A binding site that mixes exposed hydrophobic side chains with charged ones poses a chemical problem: a partner must cover the greasy surface while replacing the hydrogen bonds that polar groups give up when water leaves. The site considered here lay on a deazaflavin-dependent nitroreductase family protein from Mycobacteriales, and the binder was a nanobody. All structures and effects described below are predictions from a structural model, plausible but untested by experiment.

Target sequence: MIKEFRENAGKVAGAYAGVDLILLTTIGAKSGKPHTTPLGPCYRGDTMYVSSFIEDKYPAWWYNIKANPQVRIEFRNKTHQGAGKVLEGVDYDEFAAWVLANNPLLADFQSKVERPIPLVVLTIAGEG

Starting nanobody sequence: QVQLVESGGGSVQAGGSLRLSCAASGTISSLLLIGWFRQAPGKEREGVAALTSTGRTAYYADSVKGRFTVSLDNAKNTVYLQMNSLKPEDTALYYCAALRPGDFPYFPPDNIDYWGQGTQVTVSA

A model of the two together, with the target as the first chain:
């Protein structure tokens, strides 16, 4: 996955042709070391967000961003510095309502689990 | 664990139709995505279609959009691929594939948790 991403300018072929992936690098909450995960970015207008389809826990990158919002984003063969914001409280409720109405894959997954899906907004430095 | 068994392959003339079946030996609701790949001789295995385990949302490769339909029968624990307007380039070994829940919800071949044995589809001109 990571090797194919880097060798193909950030694209992965298959039934989902044209889907861009990112490599998200976070700072380990305990270790302080980098942790890189391939994720499928989602969009609400110009806002990039990510979630997870893990049923029984939140992913490591969620905890890492909550502890340190600094991230690195590799997208379309370019590397960017940026920040992640873990949505909570009223901000989560508003954004989640939109996601469940507009993102069928995440809506299907949320219907299967009691745990609220994690929602993290990603912002690339120098773009806002 | 989930086992996947395909059936329904065969030979048809161009313009014809076939329906492939994938019977699962486990609860489909425990999966994230179920779908179909194909491999023609001398080619890489490529994604054809995928379906969420609820059956509500389907994804298709551009080459089959409008011709193929993926669906779920919960009562039979079976996923179908209806193939219409078949072309000679659809000739391939067709595999059922499934993905468990995780961080990456997309259906590339190297991310698949379960594979079926494959069923041959041959489309003559």
């Amino acid at each position: 996955m990571i090797k194919e991403f880097r060798e193909n300018a950030g694209k992965v072929a298959g039934a989902y042709a044209g889907v861009d992936l990112i490599l998200l690098t976070t700072i380990g909450a305990k270790s302080g070391k980098p942790h890189t995960t391939p994720l499928g970015p989602c969009y609400r207008g110009d806002t990039m967000y990510v979630s997870s389809f893990i049923e029984d826990k939140y992913p490591a990158w969620w905890y890492n961003i909550k502890a340190n919002p600094q991230v690195r984003i590799e997208f379309r063969n370019k590397t960017h510095q940026g920040a992640g914001k873990v949505l909570e409280g009223v901000d989560y409720d508003e954004f989640a309502a939109w996601v469940l109405a507009n993102n069928p894959l995440l809506a299907d997954f949320q219907s299967k689990v009691e745990r609220p899906i994690p929602l993290v907004v990603l912002t690339i430095a120098g773009e806002g | 664990q989930v086992q996947l068994v395909e059936s329904g392959g065969g030979s048809v003339q161009a313009g014809g139709s076939l329906r492939l079946s994938c019977a699962a030996s486990g609860t489909i609701s425990s999966l994230l995505l179920i779908g179909w790949f194909r491999q023609a001789p001398g080619k890489e295995r490529e994604g054809v279609a995928a379906l969420t385990s609820t059956g509500r949302t389907a994804y298709y490769a551009d080459s089959v959009k409008g011709r193929f339909t993926v669906s779920l029968d919960n009562a039979k624990n079976t996923v179908y691929l209806q193939m219409n307007s078949l072309k000679p380039e659809d000739t391939a070994l067709y595999y059922c594939a499934a993905l468990r829940p995780g961080d990456f919800p997309y259906f590339p071949p190297d991310n698949i948790d379960y594979w079926g044995q494959g069923t041959q589809v041959t489309v003559s001109a």

Residues are numbered sequentially along each chain, not by an antibody convention. In the starting complex, the binder's CDR1 and CDR2 loops met the target's helical Asp108 and Lys112, while CDR3 lay across strands and loops around the target's Tyr16, Leu21 and Phe53. Each candidate was made from, and compared with, the working design, meaning the best one so far.

The first candidate combined L33D in CDR1 with Y106A in CDR3, and predicted affinity decreased sharply. No reliable complex emerged. The binder's Leu33 had grazed the target's Tyr16 and Leu105, while its Tyr106 had rested on the target's Tyr16 and Leu21. Either placing a charge beside hydrophobic groups or deleting an aromatic ring could have been responsible.

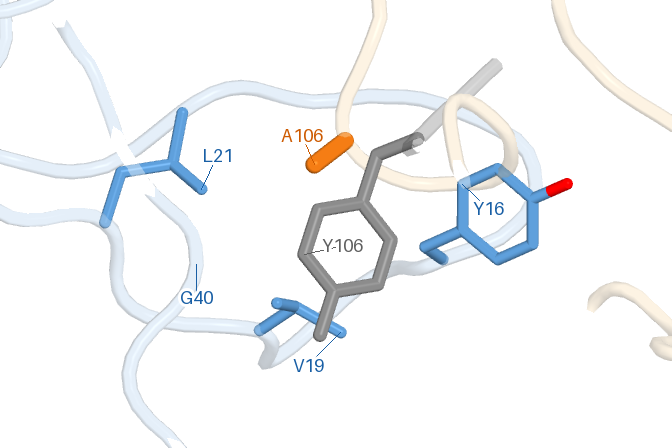
Y106A laid onto the earlier pose near target Tyr16, Val19, Leu21 and Gly40, with the old side chain gray, the new one orange and target residues blue. These views use one predicted model apiece and draw its polar contacts as dashes; a bond that most other predictions lack is treated as absent in the text.

Pairing T52V in CDR2 with G102Y in CDR3 also gave a large predicted loss, with the binder's position left uncertain. Its Thr52 had hydrogen-bonded to the target's Asp108, which a valine side chain cannot do. Its Gly102 had made a backbone hydrogen bond with the target's Phe53, a close approach that may have left no room for tyrosine.

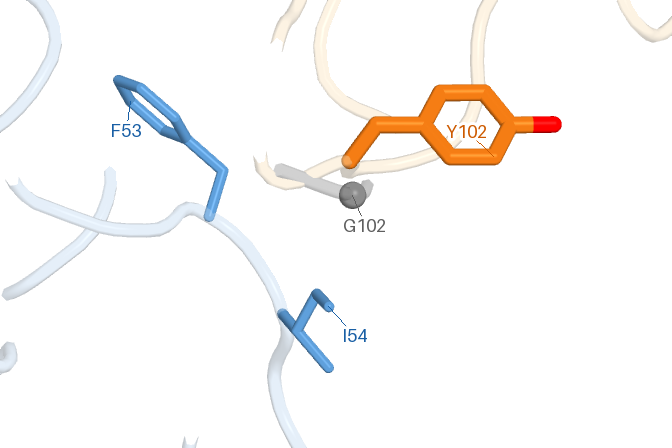
G102Y beside target Phe53 and Ile54.

P105G, in CDR3, left predicted affinity essentially unchanged and was not adopted. The binder's proline had packed against the target's Phe53 and Leu105, whereas glycine only brushed them. New packing by the binder's Leu33 on target Leu105, and by its Asp103 on target Leu39, may have compensated.

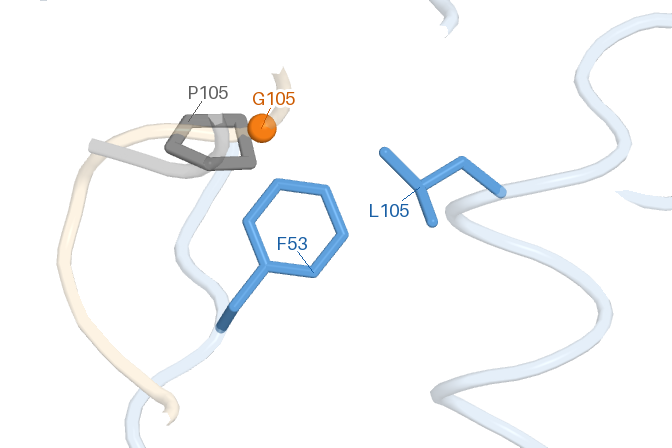
P105G beside target Phe53 and Leu105.

T52F together with D103W was predicted to impair binding severely. The model found no dependable placement. Both mutations put bulky rings in place of small polar groups, removing the binder's Thr52 hydroxyl from target Asp108 and its Asp103 carboxylate, in CDR3, from hydrogen bonds with target Ser52 and Trp61.

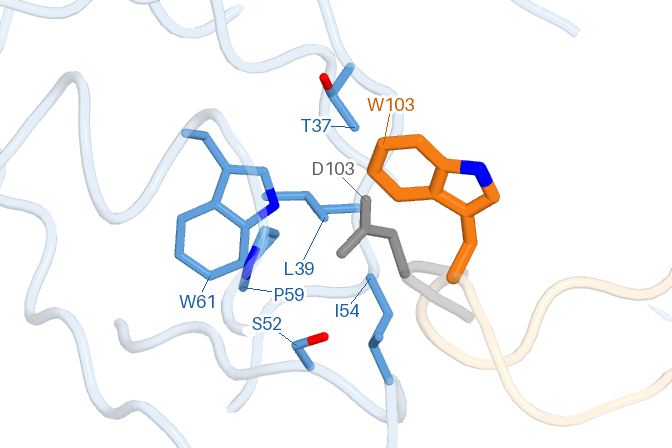
D103W among target Thr37, Leu39, Ser52, Ile54, Pro59 and Trp61.

L31V in CDR1 and T57I in CDR2 produced a predicted gain, and this candidate became the working design. The binder's Val31 kept the hydrogen bond to target Lys112, as expected for a bond made by the backbone. Where its Thr57 had packed on target Pro104, the larger isoleucine also reached target Asp108. Elsewhere, the binder's Asp103 settled against target Leu39, and its Tyr106 traded packing on target Leu21 for a hydrogen bond to the backbone of target Ala13. Better surface coverage was a plausible cause, although neither mutation was tested alone.

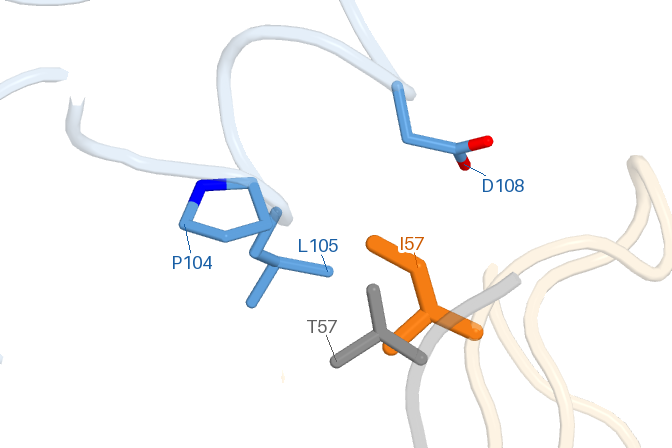
T57I beside target Pro104, Leu105 and Asp108.

With L33M in CDR1 and D110S in CDR3, predicted affinity increased again, and both were carried forward. The binder's Leu33 had only skimmed target Tyr16, and methionine made no lasting contact. Its Asp110 had stood near the target's Glu4, one negative charge facing another, whereas the neutral serine hydrogen-bonded to that glutamate. Exchanging repulsion for a hydrogen bond offered the simplest explanation, though methionine may have contributed indirectly.

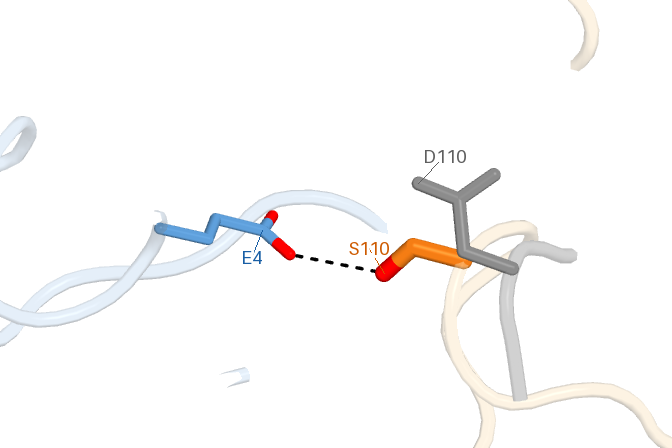
D110S beside target Glu4.

P105G was then tried in this background and gave a large predicted loss. Glycine again gave up most of the packing on target Phe53 and Leu105, but this time no new contacts appeared. Instead, the binder's Asp103 lost its hydrogen bond to target Ser52, and its Phe104 left target Leu39. Added flexibility may have unsettled the loop now that Leu33 was no longer there to compensate. The same mutation could thus behave differently in different backgrounds.

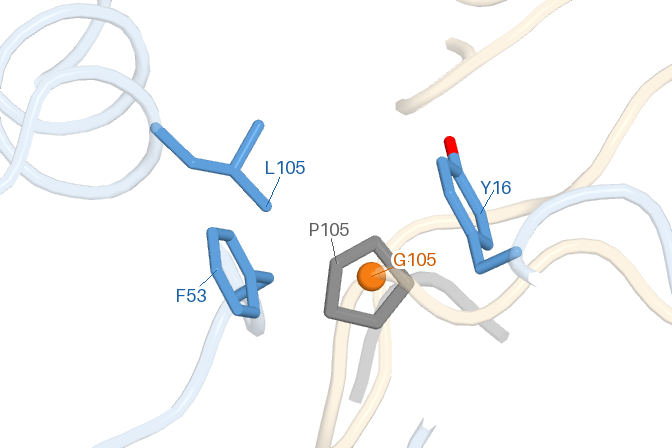
P105G near target Tyr16, Phe53 and Leu105.

F104N, in CDR3, was predicted to improve binding and entered the working design. The binder's phenylalanine had packed on target Leu21, Leu39 and Gly40, while asparagine made only glancing contact with target Met1, Pro38 and Phe53, so local contacts did not explain the gain. Removing the ring may have let neighbors settle: the binder's Tyr106 moved from target Met1 and Val12 onto Val19 and Gly40, and its Thr52 gained packing on target Asp108.

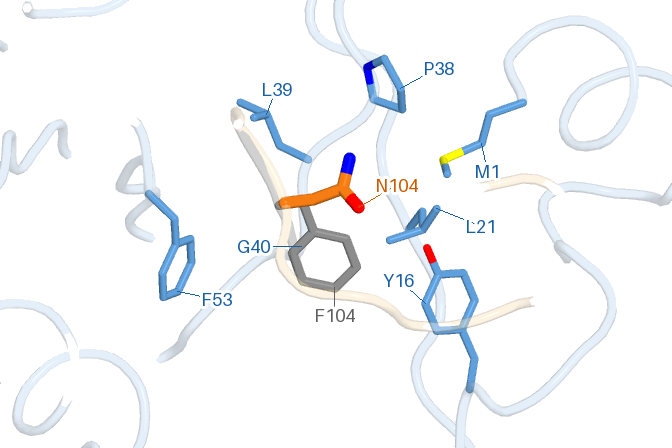
F104N among target Met1, Tyr16, Leu21, Pro38, Leu39, Gly40 and Phe53.

Combining L32F in CDR1 with D103F caused a steep fall in predicted affinity. No well-defined complex remained. The binder's Leu32 had fitted against target Phe53 and Phe109, where a ring might have been too large. Its Asp103 had lain against target Thr37 and Leu39 while bonding to Ser52 and Trp61, and phenylalanine could not supply those hydrogen bonds.

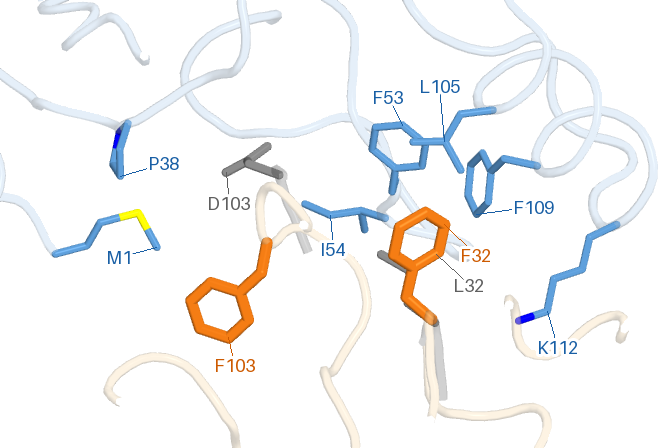
D103F and L32F laid onto the earlier pose near target Met1, Pro38, Phe53, Ile54, Leu105, Phe109 and Lys112.

The single CDR3 mutation N111K brought a large predicted loss. The binder's asparagine had packed on the target's Met1, but lysine found no stable partner. A long, charged side chain was apparently a poor substitute at this spot.

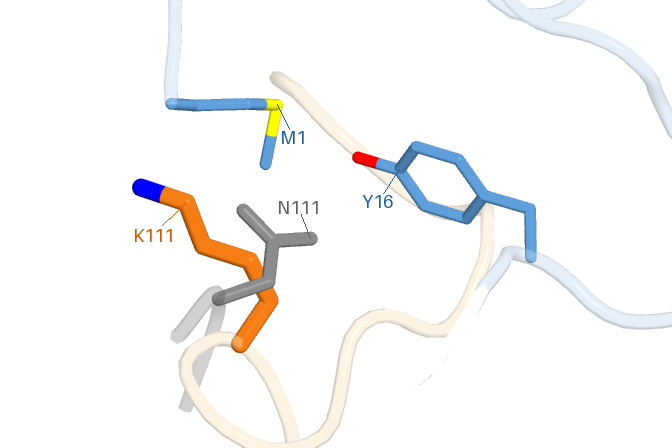
N111K near target Met1 and Tyr16.

N111Y, at the same position, was likewise predicted to impair binding greatly. Here the model could not place the binder with confidence. Since both a flexible cation and an aromatic ring fared badly, the space beside target Met1 probably suited a compact residue.

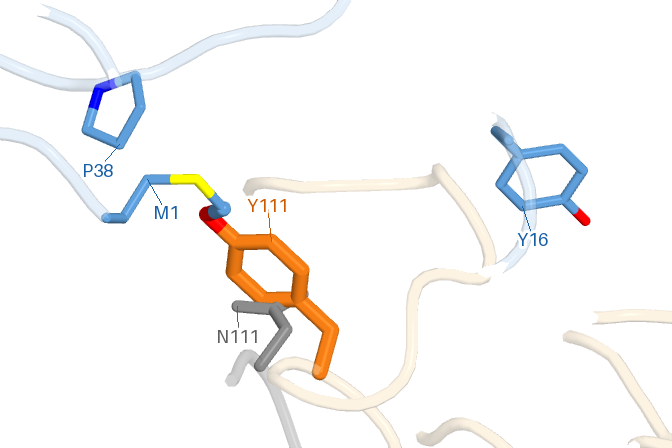
N111Y near target Met1, Tyr16 and Pro38.

Predicted affinity decreased markedly with P108D in CDR3. The binder's proline had lightly touched the target loop from Val12 to Ala15, whereas aspartate made no persistent contact, and the whole binder shifted. Its Leu32, Met33 and Thr52 moved onto target Leu105, but its Arg56 lost a hydrogen bond to target Ser111, and its Ile57 left target Pro104 and Asp108. The proline may have mattered more for holding the shape of CDR3 than for its own contacts.

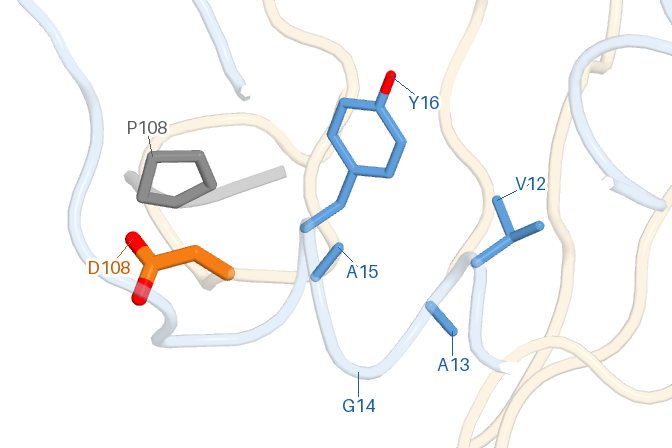
P108D beside target Val12, Ala13, Gly14, Ala15 and Tyr16.

R56K in CDR2, made with D103M, led to another large predicted loss and no credible pose. Lysine retained the charge of the binder's Arg56 but lacked the guanidinium group, and so may not have reproduced its hydrogen bond to target Ser111. Methionine could not replace the bonds from the binder's Asp103 to target Ser52 and Trp61. Every replacement of that aspartate had gone badly, which suggested its importance, although each came with a second mutation.

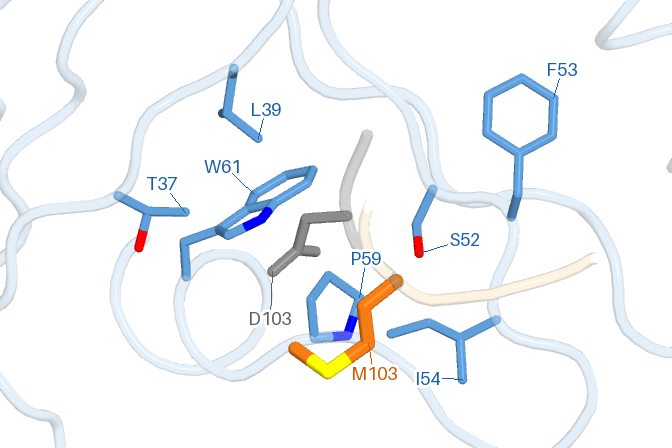
D103M among target Thr37, Leu39, Ser52, Phe53, Ile54, Pro59 and Trp61.

The adjacent CDR3 mutations Y106L and F107H were predicted to weaken binding substantially, leaving the complex unresolved. The binder's Tyr106 had covered target Val19, Leu21 and Gly40, and its Phe107 had just reached target Ala15 and Tyr16. Smaller or more polar side chains may have covered this nonpolar patch less well or altered the loop's shape.

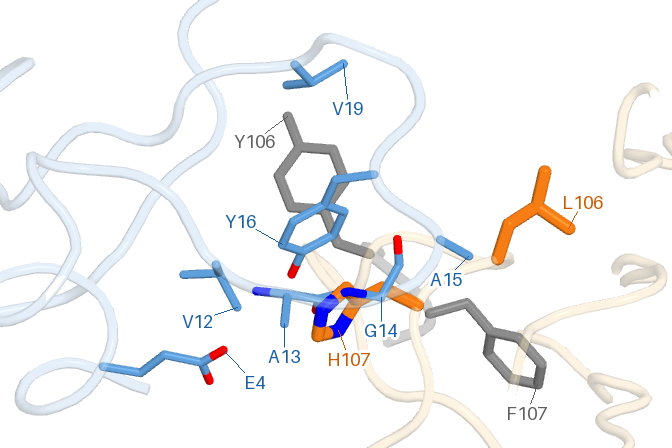
Y106L and F107H laid onto the earlier pose near target Glu4, Val12, Ala13, Gly14, Ala15, Tyr16 and Val19.

N104L with P105A yielded a predicted gain and became the working design. Where the binder's Asn104 had made little contact, leucine packed on target Leu21, Pro38 and Leu39, plausibly restoring hydrophobic coverage without the bulk of phenylalanine. The binder's Ala105, unlike glycine, preserved proline's packing on target Phe53 and Leu105. The pair came out ahead even though the binder's Thr52 lost packing on target Asp108 and its Tyr106 left target Gly40.

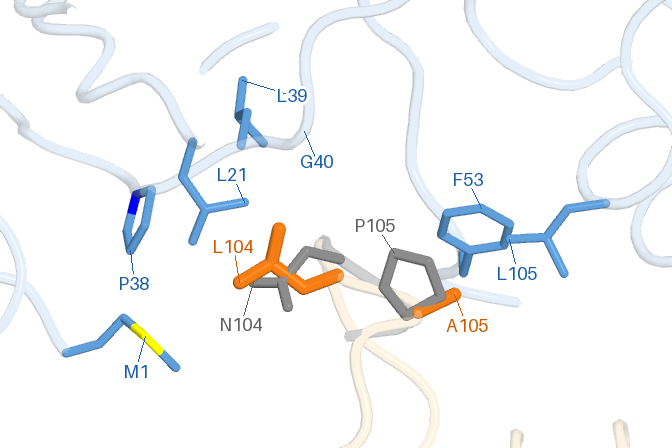
N104L and P105A among target Met1, Leu21, Pro38, Leu39, Gly40, Phe53 and Leu105.

When A50G, at the start of CDR2, was combined with S110V, predicted affinity dropped sharply. No trustworthy pose was obtained. The binder's Ala50 had both packed on target Tyr16 and hydrogen-bonded to it through the backbone, and glycine removed the methyl group. Valine lacked the hydroxyl with which the binder's Ser110 had engaged target Glu4. Either change could have accounted for the result.

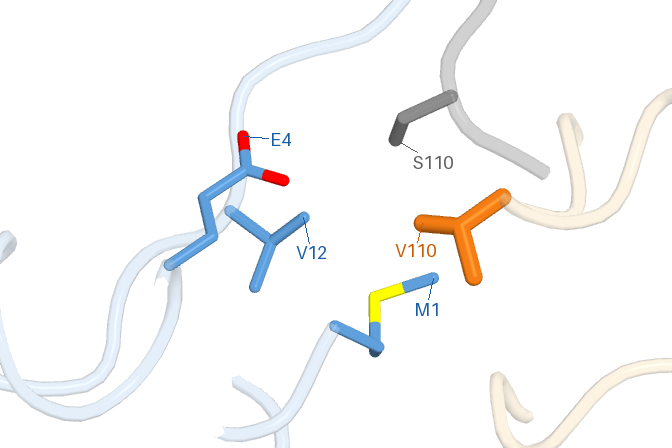
S110V laid onto the earlier pose near target Met1, Glu4 and Val12.

T52Y and Y59F, both in CDR2, gave a plain predicted loss and were not kept. The binder's Tyr52 gave up threonine's hydrogen bond to target Asp108, instead packing on target Phe53, Leu105 and Asp108 and bonding to the Leu105 backbone. Its Phe59 stayed on target Tyr16 and added Leu105. However, the binder's Ser53 switched its hydrogen bond from target Lys112 to Asp108, its Leu32 left target Phe109, and its Ala105 left target Leu105. The new ring seemed to make its contacts at its neighbors' expense.

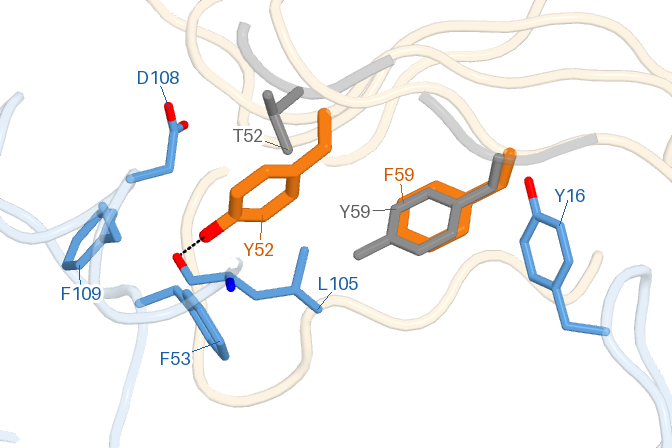
T52Y and Y59F near target Tyr16, Phe53, Leu105, Asp108 and Phe109.

The best design overall therefore carried L31V, L33M, T57I, F104L, P105A and D110S. It had a confidently modelled interface and a large predicted gain in affinity over the starting nanobody.

Final nanobody sequence: QVQLVESGGGSVQAGGSLRLSCAASGTISSVLMIGWFRQAPGKEREGVAALTSTGRIAYYADSVKGRFTVSLDNAKNTVYLQMNSLKPEDTALYYCAALRPGDLAYFPPSNIDYWGQGTQVTVSA

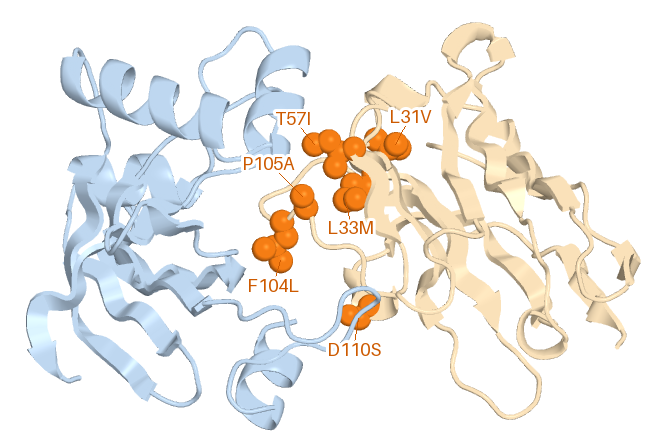
The whole final complex, with the target pale blue, the binder pale orange and the side chains that differ from the start as orange spheres.

Along the target's Asp108, Ser111 and Lys112, the predictions favored a polar network: small hydroxyl side chains at binder positions 52 to 54, arginine at 56 to form a salt bridge with Asp108, and backbone hydrogen bonds from 29 and 31. Around it they favored modest nonpolar residues in the binder, with Leu32 on target Phe53 and Phe109, Ile57 on target Pro104, and Ala50 joining Tyr59 on target Tyr16.

In CDR3, the favored arrangement had Gly102 against the target backbone at Phe53 and Ile54, and Asp103 bonded to target Ser52 and Trp61. The target's hydrophobic patches were best served by leucine at binder position 104, alanine or proline at 105, and tyrosine at 106. Beyond these, the binder did best with proline at 108, a neutral hydrogen-bonding residue at 110 facing target Glu4, and compact asparagine at 111 against target Met1.

The clearest things to avoid, from single mutations, were aspartate at binder position 108, lysine or tyrosine at 111, and glycine at 105 in the improved background. Paired mutations argued more tentatively against a negative charge near target Glu4, and against trading the hydrogen bonds of binder Thr52 or Asp103 for hydrophobic bulk.